Mutating a nanobody against an archaeal PIN domain protein

The target is a PIN domain-containing protein from Archaea: METSYKVVLDTNFIMIPFQFGVDIKAELDRILGFRYELCIPESVLKELEGISKEKSKSGRAARASLEMKKDLTVIPGNGNADDALLALASKDTIICTNDKVLKEKIKRKGAPLIYLRQKKYLALD

The starting nanobody, numbered sequentially rather than by an antibody scheme, is: QVQLVESGGGLVQTGDSLRLSCAASGRTSSIGTMGWFRQAPGKERELVAAILVKFGRTYYADFAKGRFTISRDNAKNMLYLRMSSLKPEDTAVYYCAAIDPLLYTSGEGGYIYWGQGTQVTVSS

Computed backbone of the complex, before any changes:
């Protein structure tokens, strides 16, 4: 049985295409080189929905990002977004985040992570 | 600046096992993913298996799952594909390939480095 890798986005990561013009799907396809399932935790989705109500550049990016959710697998769960992402960090899951604190915690678990480099391209750590 | 050289191909019979090797040399430190591809006559090149070099996580195409094992020896900069229960349908040229995520390319999933290939022929 093939186990699909899950690639899980944090709130700010899903907004990257609309904030920086980086096609994160194309970049993920380029740097991974294999099939994966693009996912978002329910708590991250709820956080994104909250931001989408703001009259700001972030609110606008969040609203645009919500149009993409039909192309994502939503992972059920409770709790805050950071705890959900850290709990998912594992041998079968790649977390996408630029949050310095979360990145350090994922690295301590020995789990892979993806981040935006130079506001241009994705990198795997 | 990365060179990949495959070896271990040959003629085998249905049901046999075979191990392919890929020696990587040059500036390999930025390589994120390595993989094995195959191309049968008249068919497009297809991914067989891949591995995240730093983490040892593996991916297998459906046809390879349960029969093939990708692995890496980090100390020797070697990538392996152990193939078992071989079938005539596995006959192809097998290629080792690698992604440097710091280099942009239009290759298959960003695979920029390729070996010359090694022929595997499985007879009935």
């Amino acid at each position: 049985m093939e186990t699909s890798y899950k690639v899980v986005l944090d709130t700010n990561f899903i907004m990257i295409p609309f904030q920086f013009g980086v096609d994160i799907k194309a970049e993920l396809d380029r740097i991974l080189g294999f099939r994966y399932e693009l996912c978002i935790p329910e708590s991250v989705l709820k956080e994104l929905e909250g931001i989408s109500k703001e009259k700001s550049k972030s609110g606008r990016a969040a609203r645009a990002s919500l149009e993409m959710k039909k192309d994502l697998t939503v992972i059920p769960g409770n709790g805050n977004a950071d705890d959900a992402l850290l709990a998912l960090a594992s041998k079968d899951t790649i977390i996408c985040t630029n949050d310095k604190v979360l990145k350090e915690k994922i690295k301590r678990k020995g789990a892979p992570l993806i981040y935006l480099r130079q506001k241009k391209y994705l990198a795997l750590d | 600046q990365v060179q990949l050289v495959e070896s271990g191909g040959g003629l085998v019979q249905t049901g046999d096992s075979l191990r392919l090797s890929c020696a990587a040399s040059g500036r390999t430190s930025s390589i994120g993913t390595m993989g094995w591809f195959r191309q049968a006559p008249g068919k497009e090149r297809e991914l067989v298996a891949a591995i995240l070099v730093k983490f040892g996580r593996t991916y297998y195409a459906d046809f390879a799952k349960g029969r093939f094992t990708i692995s890496r020896d980090n100390a020797k900069n070697m990538l392996y594909l152990r193939m078992s229960s071989l079938k005539p349908e596995d006959t192809a040229v097998y290629y080792c390939a690698a992604i440097d995520p710091l280099l942009y390319t239009s290759g298959e999933g960003g695979y920029i480095y390729w070996g010359q290939g090694t022929q595997v022929t499985v007879s009935s």

Every structure and binding outcome here comes from computation, not experiment.

Carrying G110→Y in CDR3, the first candidate is predicted to bind far worse than its parent sequence, the starting nanobody. The glycine only grazes the target's R30, and with tyrosine there the model cannot place the binder reliably. The loop may need glycine's small size or backbone freedom here. The parent stays, as it does whenever a candidate fails to improve on it.

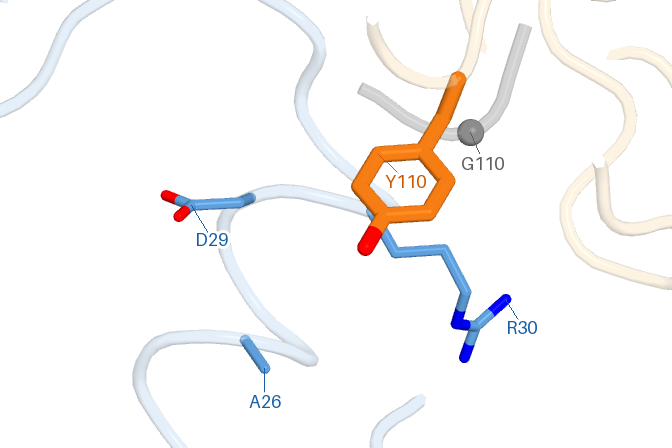
G110→Y near target residues D29 and R30, with the old residue in gray, the new one in orange and the target in blue. Here and below, any dashes link polar atoms that lie close in one sampled model; a bond that most other predictions lack is treated as absent in the text.

After R57→E/Y59→L/G110→M, modelled binding moves sharply downward, and no dependable complex emerges. In the parent's CDR2, R57 lies against the target's Y5 and K91 and forms a salt bridge with its D92, while binder Y59 rests on target F34 and R35. Glutamate could repel D92, leucine removes an aromatic ring, and methionine could crowd CDR3, but these effects cannot be separated.

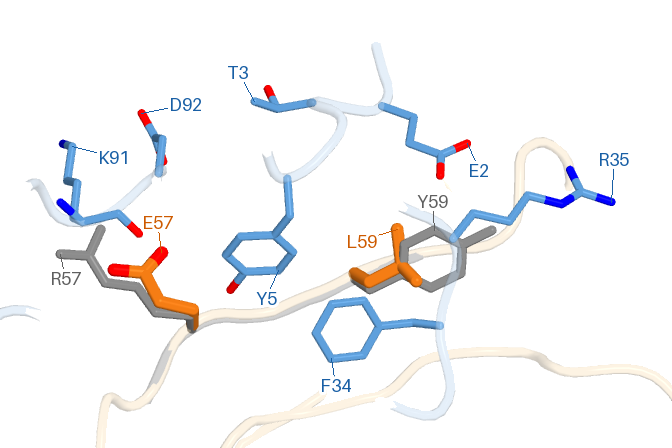
R57→E/Y59→L laid onto the parent's pose, near target Y5, F34, R35, K91 and D92.

The L103→N candidate roughly matches the parent in predicted binding. This CDR3 position loses its backbone hydrogen bond to the target's R30, while the binder's Y104 gains a hydrogen bond to target R117. The changes may offset each other, and leucine is retained.

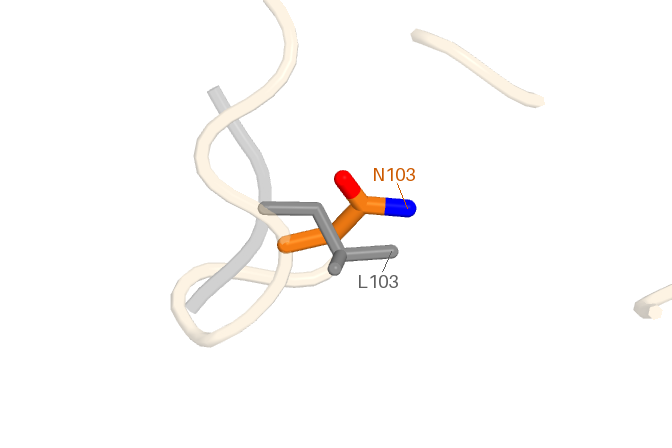
L103→N, with no target residue near enough to be drawn.

With L102→I, also in CDR3, the binder's computed binding is weaker than the parent's. Both side chains merely brush the target's R117, so the contacts do not explain the loss.

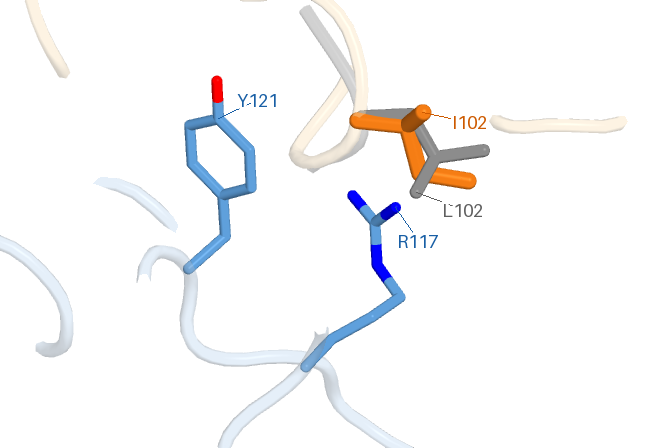
L102→I beside target R117 and Y121.

Following D100→T/P101→E/Y104→Q in CDR3, predicted binding falls steeply, leaving the binder's placement uncertain. The parent's D100 hardly reaches the target, but its P101 sits on target I31 and makes a backbone hydrogen bond to R30, and its Y104 leans on target R30 and Y121. Replacing those rings with flexible polar side chains plausibly costs packing, though no single mutation can be blamed.

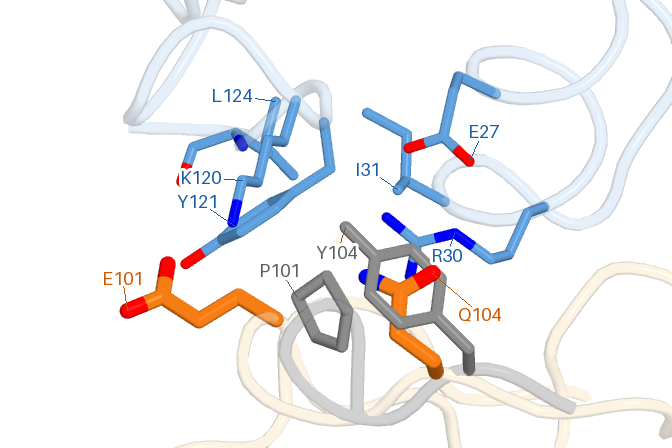
P101→E and Y104→Q among target E27, R30, I31 and Y121.

The G109→Y candidate outperforms the parent in modelled binding. This CDR3 glycine only skims the target's D29, R30, I31 and G33, whereas tyrosine settles against D29, G33 and F34. The binder's neighboring G110 also gains a hydrogen bond from its backbone to that of target R30. The ring appears to fill unused space, and this candidate becomes the parent sequence.

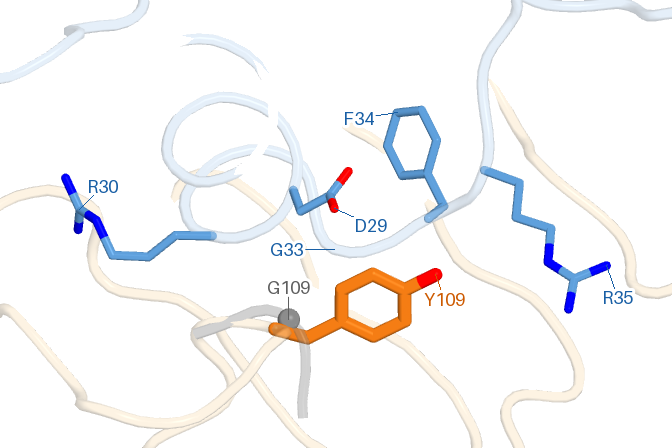
G109→Y alongside target D29, R30, G33 and F34.

Carrying T58→I in CDR2, the binder is essentially unchanged in predicted binding. Threonine has no persistent target contact in this parent. Isoleucine's backbone hydrogen-bonds to the target's Y5, and the binder's framework K65 meets target T3. A backbone bond needs no particular side chain, which may be why the swap matters little. It is not kept.

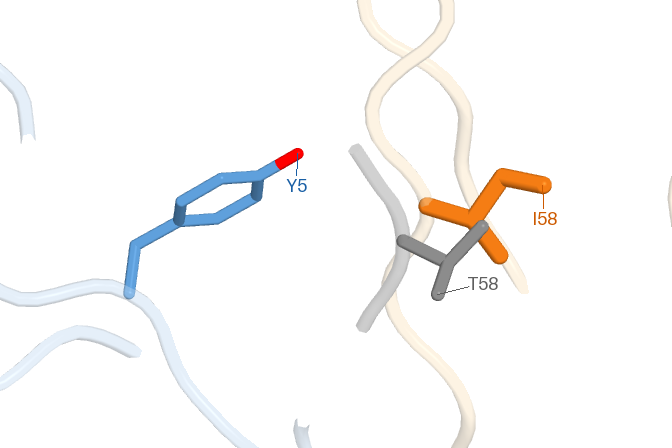
T58→I next to target Y5.

Per the model, binding after Y104→R/T105→G/G110→L drops far below the parent's. In CDR3, the new R104 forms a salt bridge with the target's E27 but also brings positive charge close to its R30. Binder position 105 loses a faint touch on R30, and L110 lies against target D29 and R30 without glycine's backbone hydrogen bond. Although the binder's T33 gains a hydrogen bond to the backbone of target I31, P101 loses its packing on I31, and Y109 its packing on D29 and G33. The new contacts seem to come at the expense of the loop's existing fit.

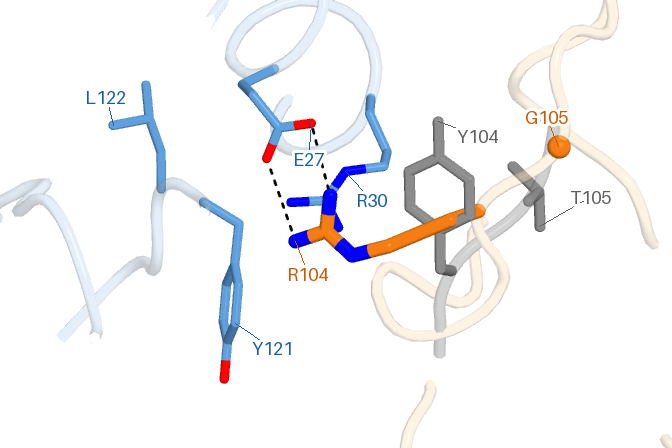
Y104→R and T105→G near target E27, R30 and Y121.

The R57→D candidate badly underperforms the parent in computed binding, with no trustworthy bound arrangement. Arginine supplies packing on the target's Y5 and K91, a hydrogen bond to the K91 backbone and the salt bridge to D92. Aspartate is probably too short to keep the packing, and would set a negative charge near D92.

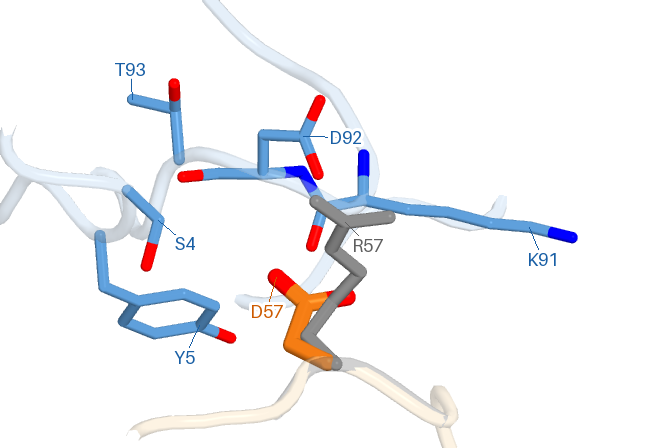
R57→D laid onto the parent's pose, near target Y5, K91 and D92.

With R57→M, the binder is predicted to bind better than the parent. Methionine gives up the salt bridge and hydrogen bond, but keeps the packing on the target's Y5 and K91 and extends it to D92, I94 and P112. Elsewhere, binder Y59 gains a hydrogen bond to target R35, and binder K65 meets target E2. This patch apparently rewards a long nonpolar side chain more than a charge pair. M57 joins Y109 in the parent sequence.

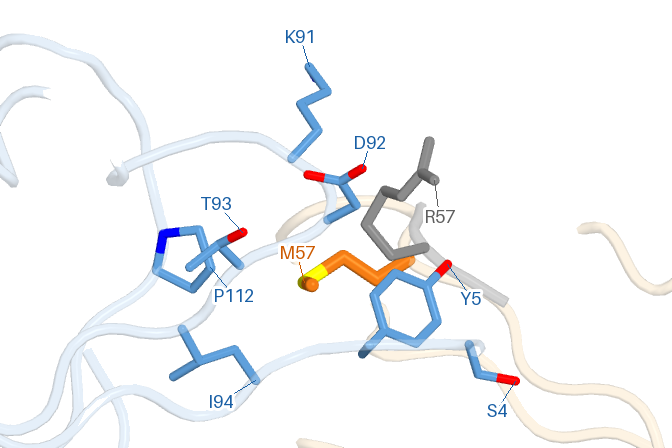
R57→M among target Y5, K91, D92, I94 and P112.

After F55→V/Y59→P/Y111→F, expected binding moves far downward, and the model finds no convincing complex. In the parent's CDR2, F55 covers target A111, P112 and D125, and Y59 engages target F34 and R35. In CDR3, Y111 rests on target G33 and hydrogen-bonds to its backbone. Valine and proline remove aromatic surface and phenylalanine removes a hydroxyl, so any of them could contribute.

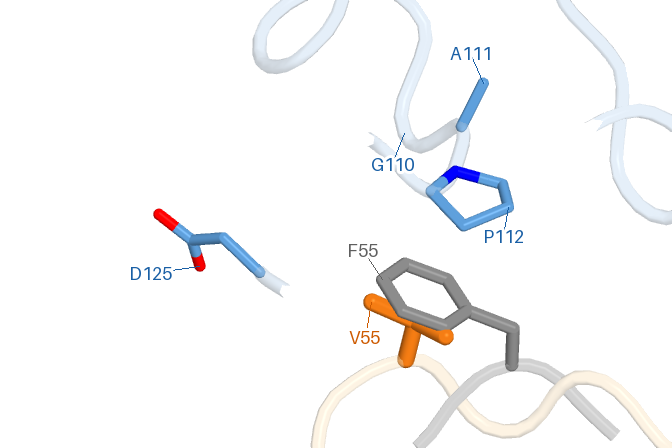
F55→V facing target A111, P112 and D125.

The F55→Y/M57→L/P101→I candidate runs about level with the parent in predicted binding. Y55 keeps the packing on target A111 and P112, reaches L124 and hydrogen-bonds to the D125 backbone. L57 trades target K91 and P112 for F34, while I101 loses proline's hold on target R30 and I31 and only grazes L124. The binder's L52 and K54 gain contacts with target L32 and D125 respectively, and its K65 leaves target E2. Gains and losses may cancel, and the parent stays.

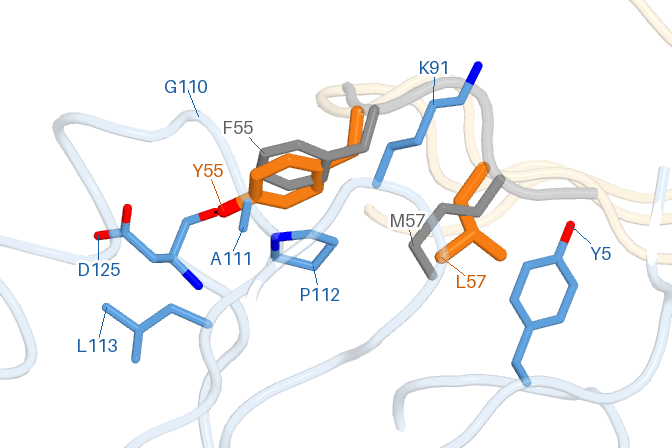
F55→Y and M57→L near target Y5, K91, A111, P112 and D125.

Carrying Y59→W, the binder shows about the same modelled binding as the parent. Tryptophan still lies on the target's F34 but loses the packing and hydrogen bond with R35, and binder M57 slips off target P112. An aromatic ring against F34 may be the main requirement here. Tyrosine is retained.

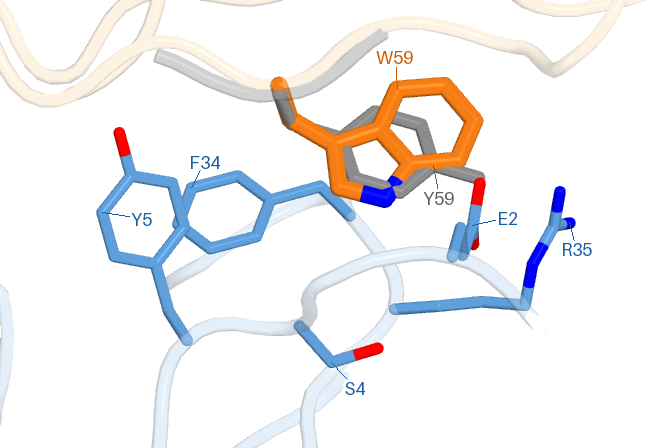
Y59→W beside target Y5, F34 and R35.

Computed binding after F55→Y/T58→P/Y104→F moves upward from the parent's. Y55 again reaches the target's L124 and hydrogen-bonds to its D125 backbone. P58 preserves the backbone hydrogen bond to target Y5 that threonine makes in this parent, and may stiffen CDR2. F104 keeps the packing on target R30 and Y121 without a hydroxyl. Y55 shows the clearest change in contacts, but it is never tested alone, so the credit belongs to the combination, which becomes the parent sequence.

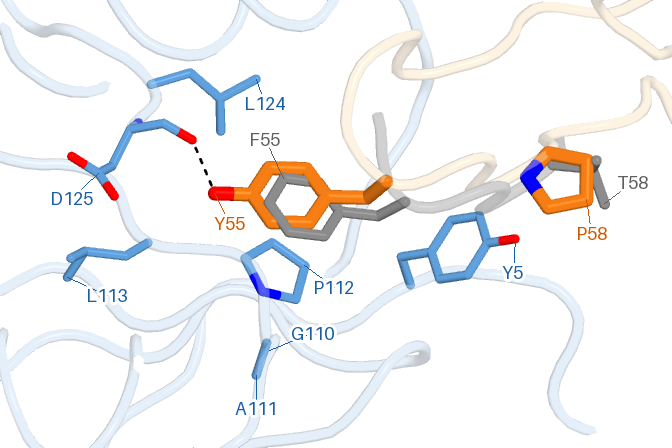
F55→Y and T58→P near target Y5, P112, L124 and D125.

The Y55→F/T105→V/Y111→R candidate falls far short of the parent in predicted binding and cannot be positioned with confidence. The parent's T105 has no lasting target contact, and phenylalanine at binder position 55 is tolerated in earlier parents. Suspicion therefore falls on losing Y111's ring and hydrogen bond at target G33, though that mutation is not isolated.

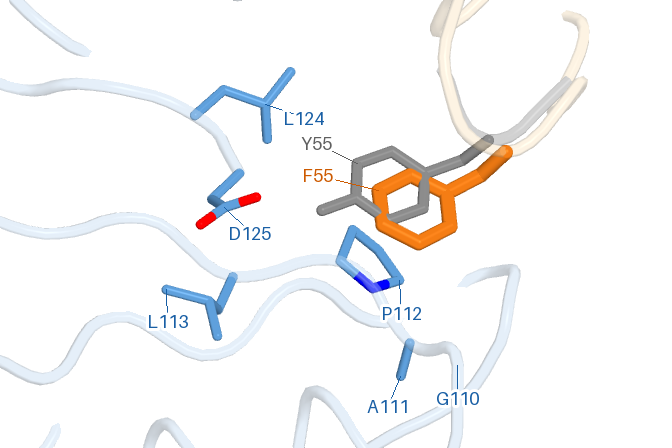
Y55→F facing target A111, P112, L124 and D125.

The best design carries F55→Y/R57→M/T58→P/Y104→F/G109→Y and is predicted to bind far better than the starting nanobody. Its sequence is: QVQLVESGGGLVQTGDSLRLSCAASGRTSSIGTMGWFRQAPGKERELVAAILVKYGMPYYADFAKGRFTISRDNAKNMLYLRMSSLKPEDTAVYYCAAIDPLLFTSGEYGYIYWGQGTQVTVSS

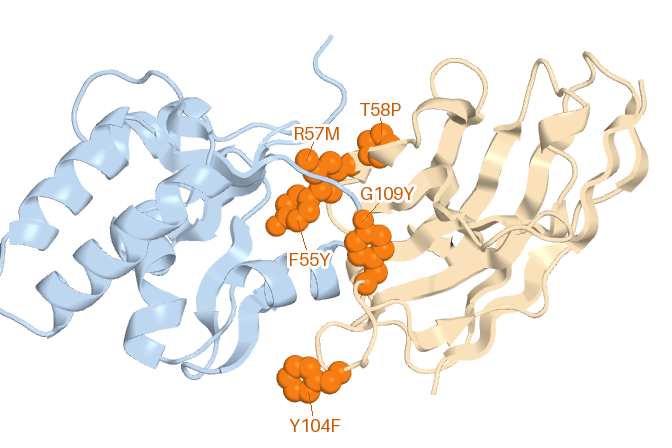
The whole final complex, with the target in pale blue, the binder in pale orange and the side chains that differ from the start as orange spheres.

The predictions favor a binder that surrounds the target's D29 to R35 stretch with nonpolar packing and hydrogen bonds to its backbone. Binder L47, L52, Y59 and Y109 gather around target F34, with tyrosine preferred over glycine at 109 and tryptophan tolerated at 59. Binder T33 and Y111 bond to the backbone of this stretch, I99 and P101 cover target I31, and an aromatic ring at 104 lies on target R30 and Y121. In CDR2, the predictions favor methionine at 57, reaching target Y5, I94 and P112, and an aromatic residue at 55, where tyrosine can bond to the target's D125 backbone.

They disfavor an acidic side chain at binder position 57 and a bulky one in place of G110, and they prefer leucine to isoleucine at 102 for reasons the contacts leave open. Combinations that remove the aromatic rings at 55, 59, 104 or 111 also fare poorly in the model, even in a case where a new salt bridge forms.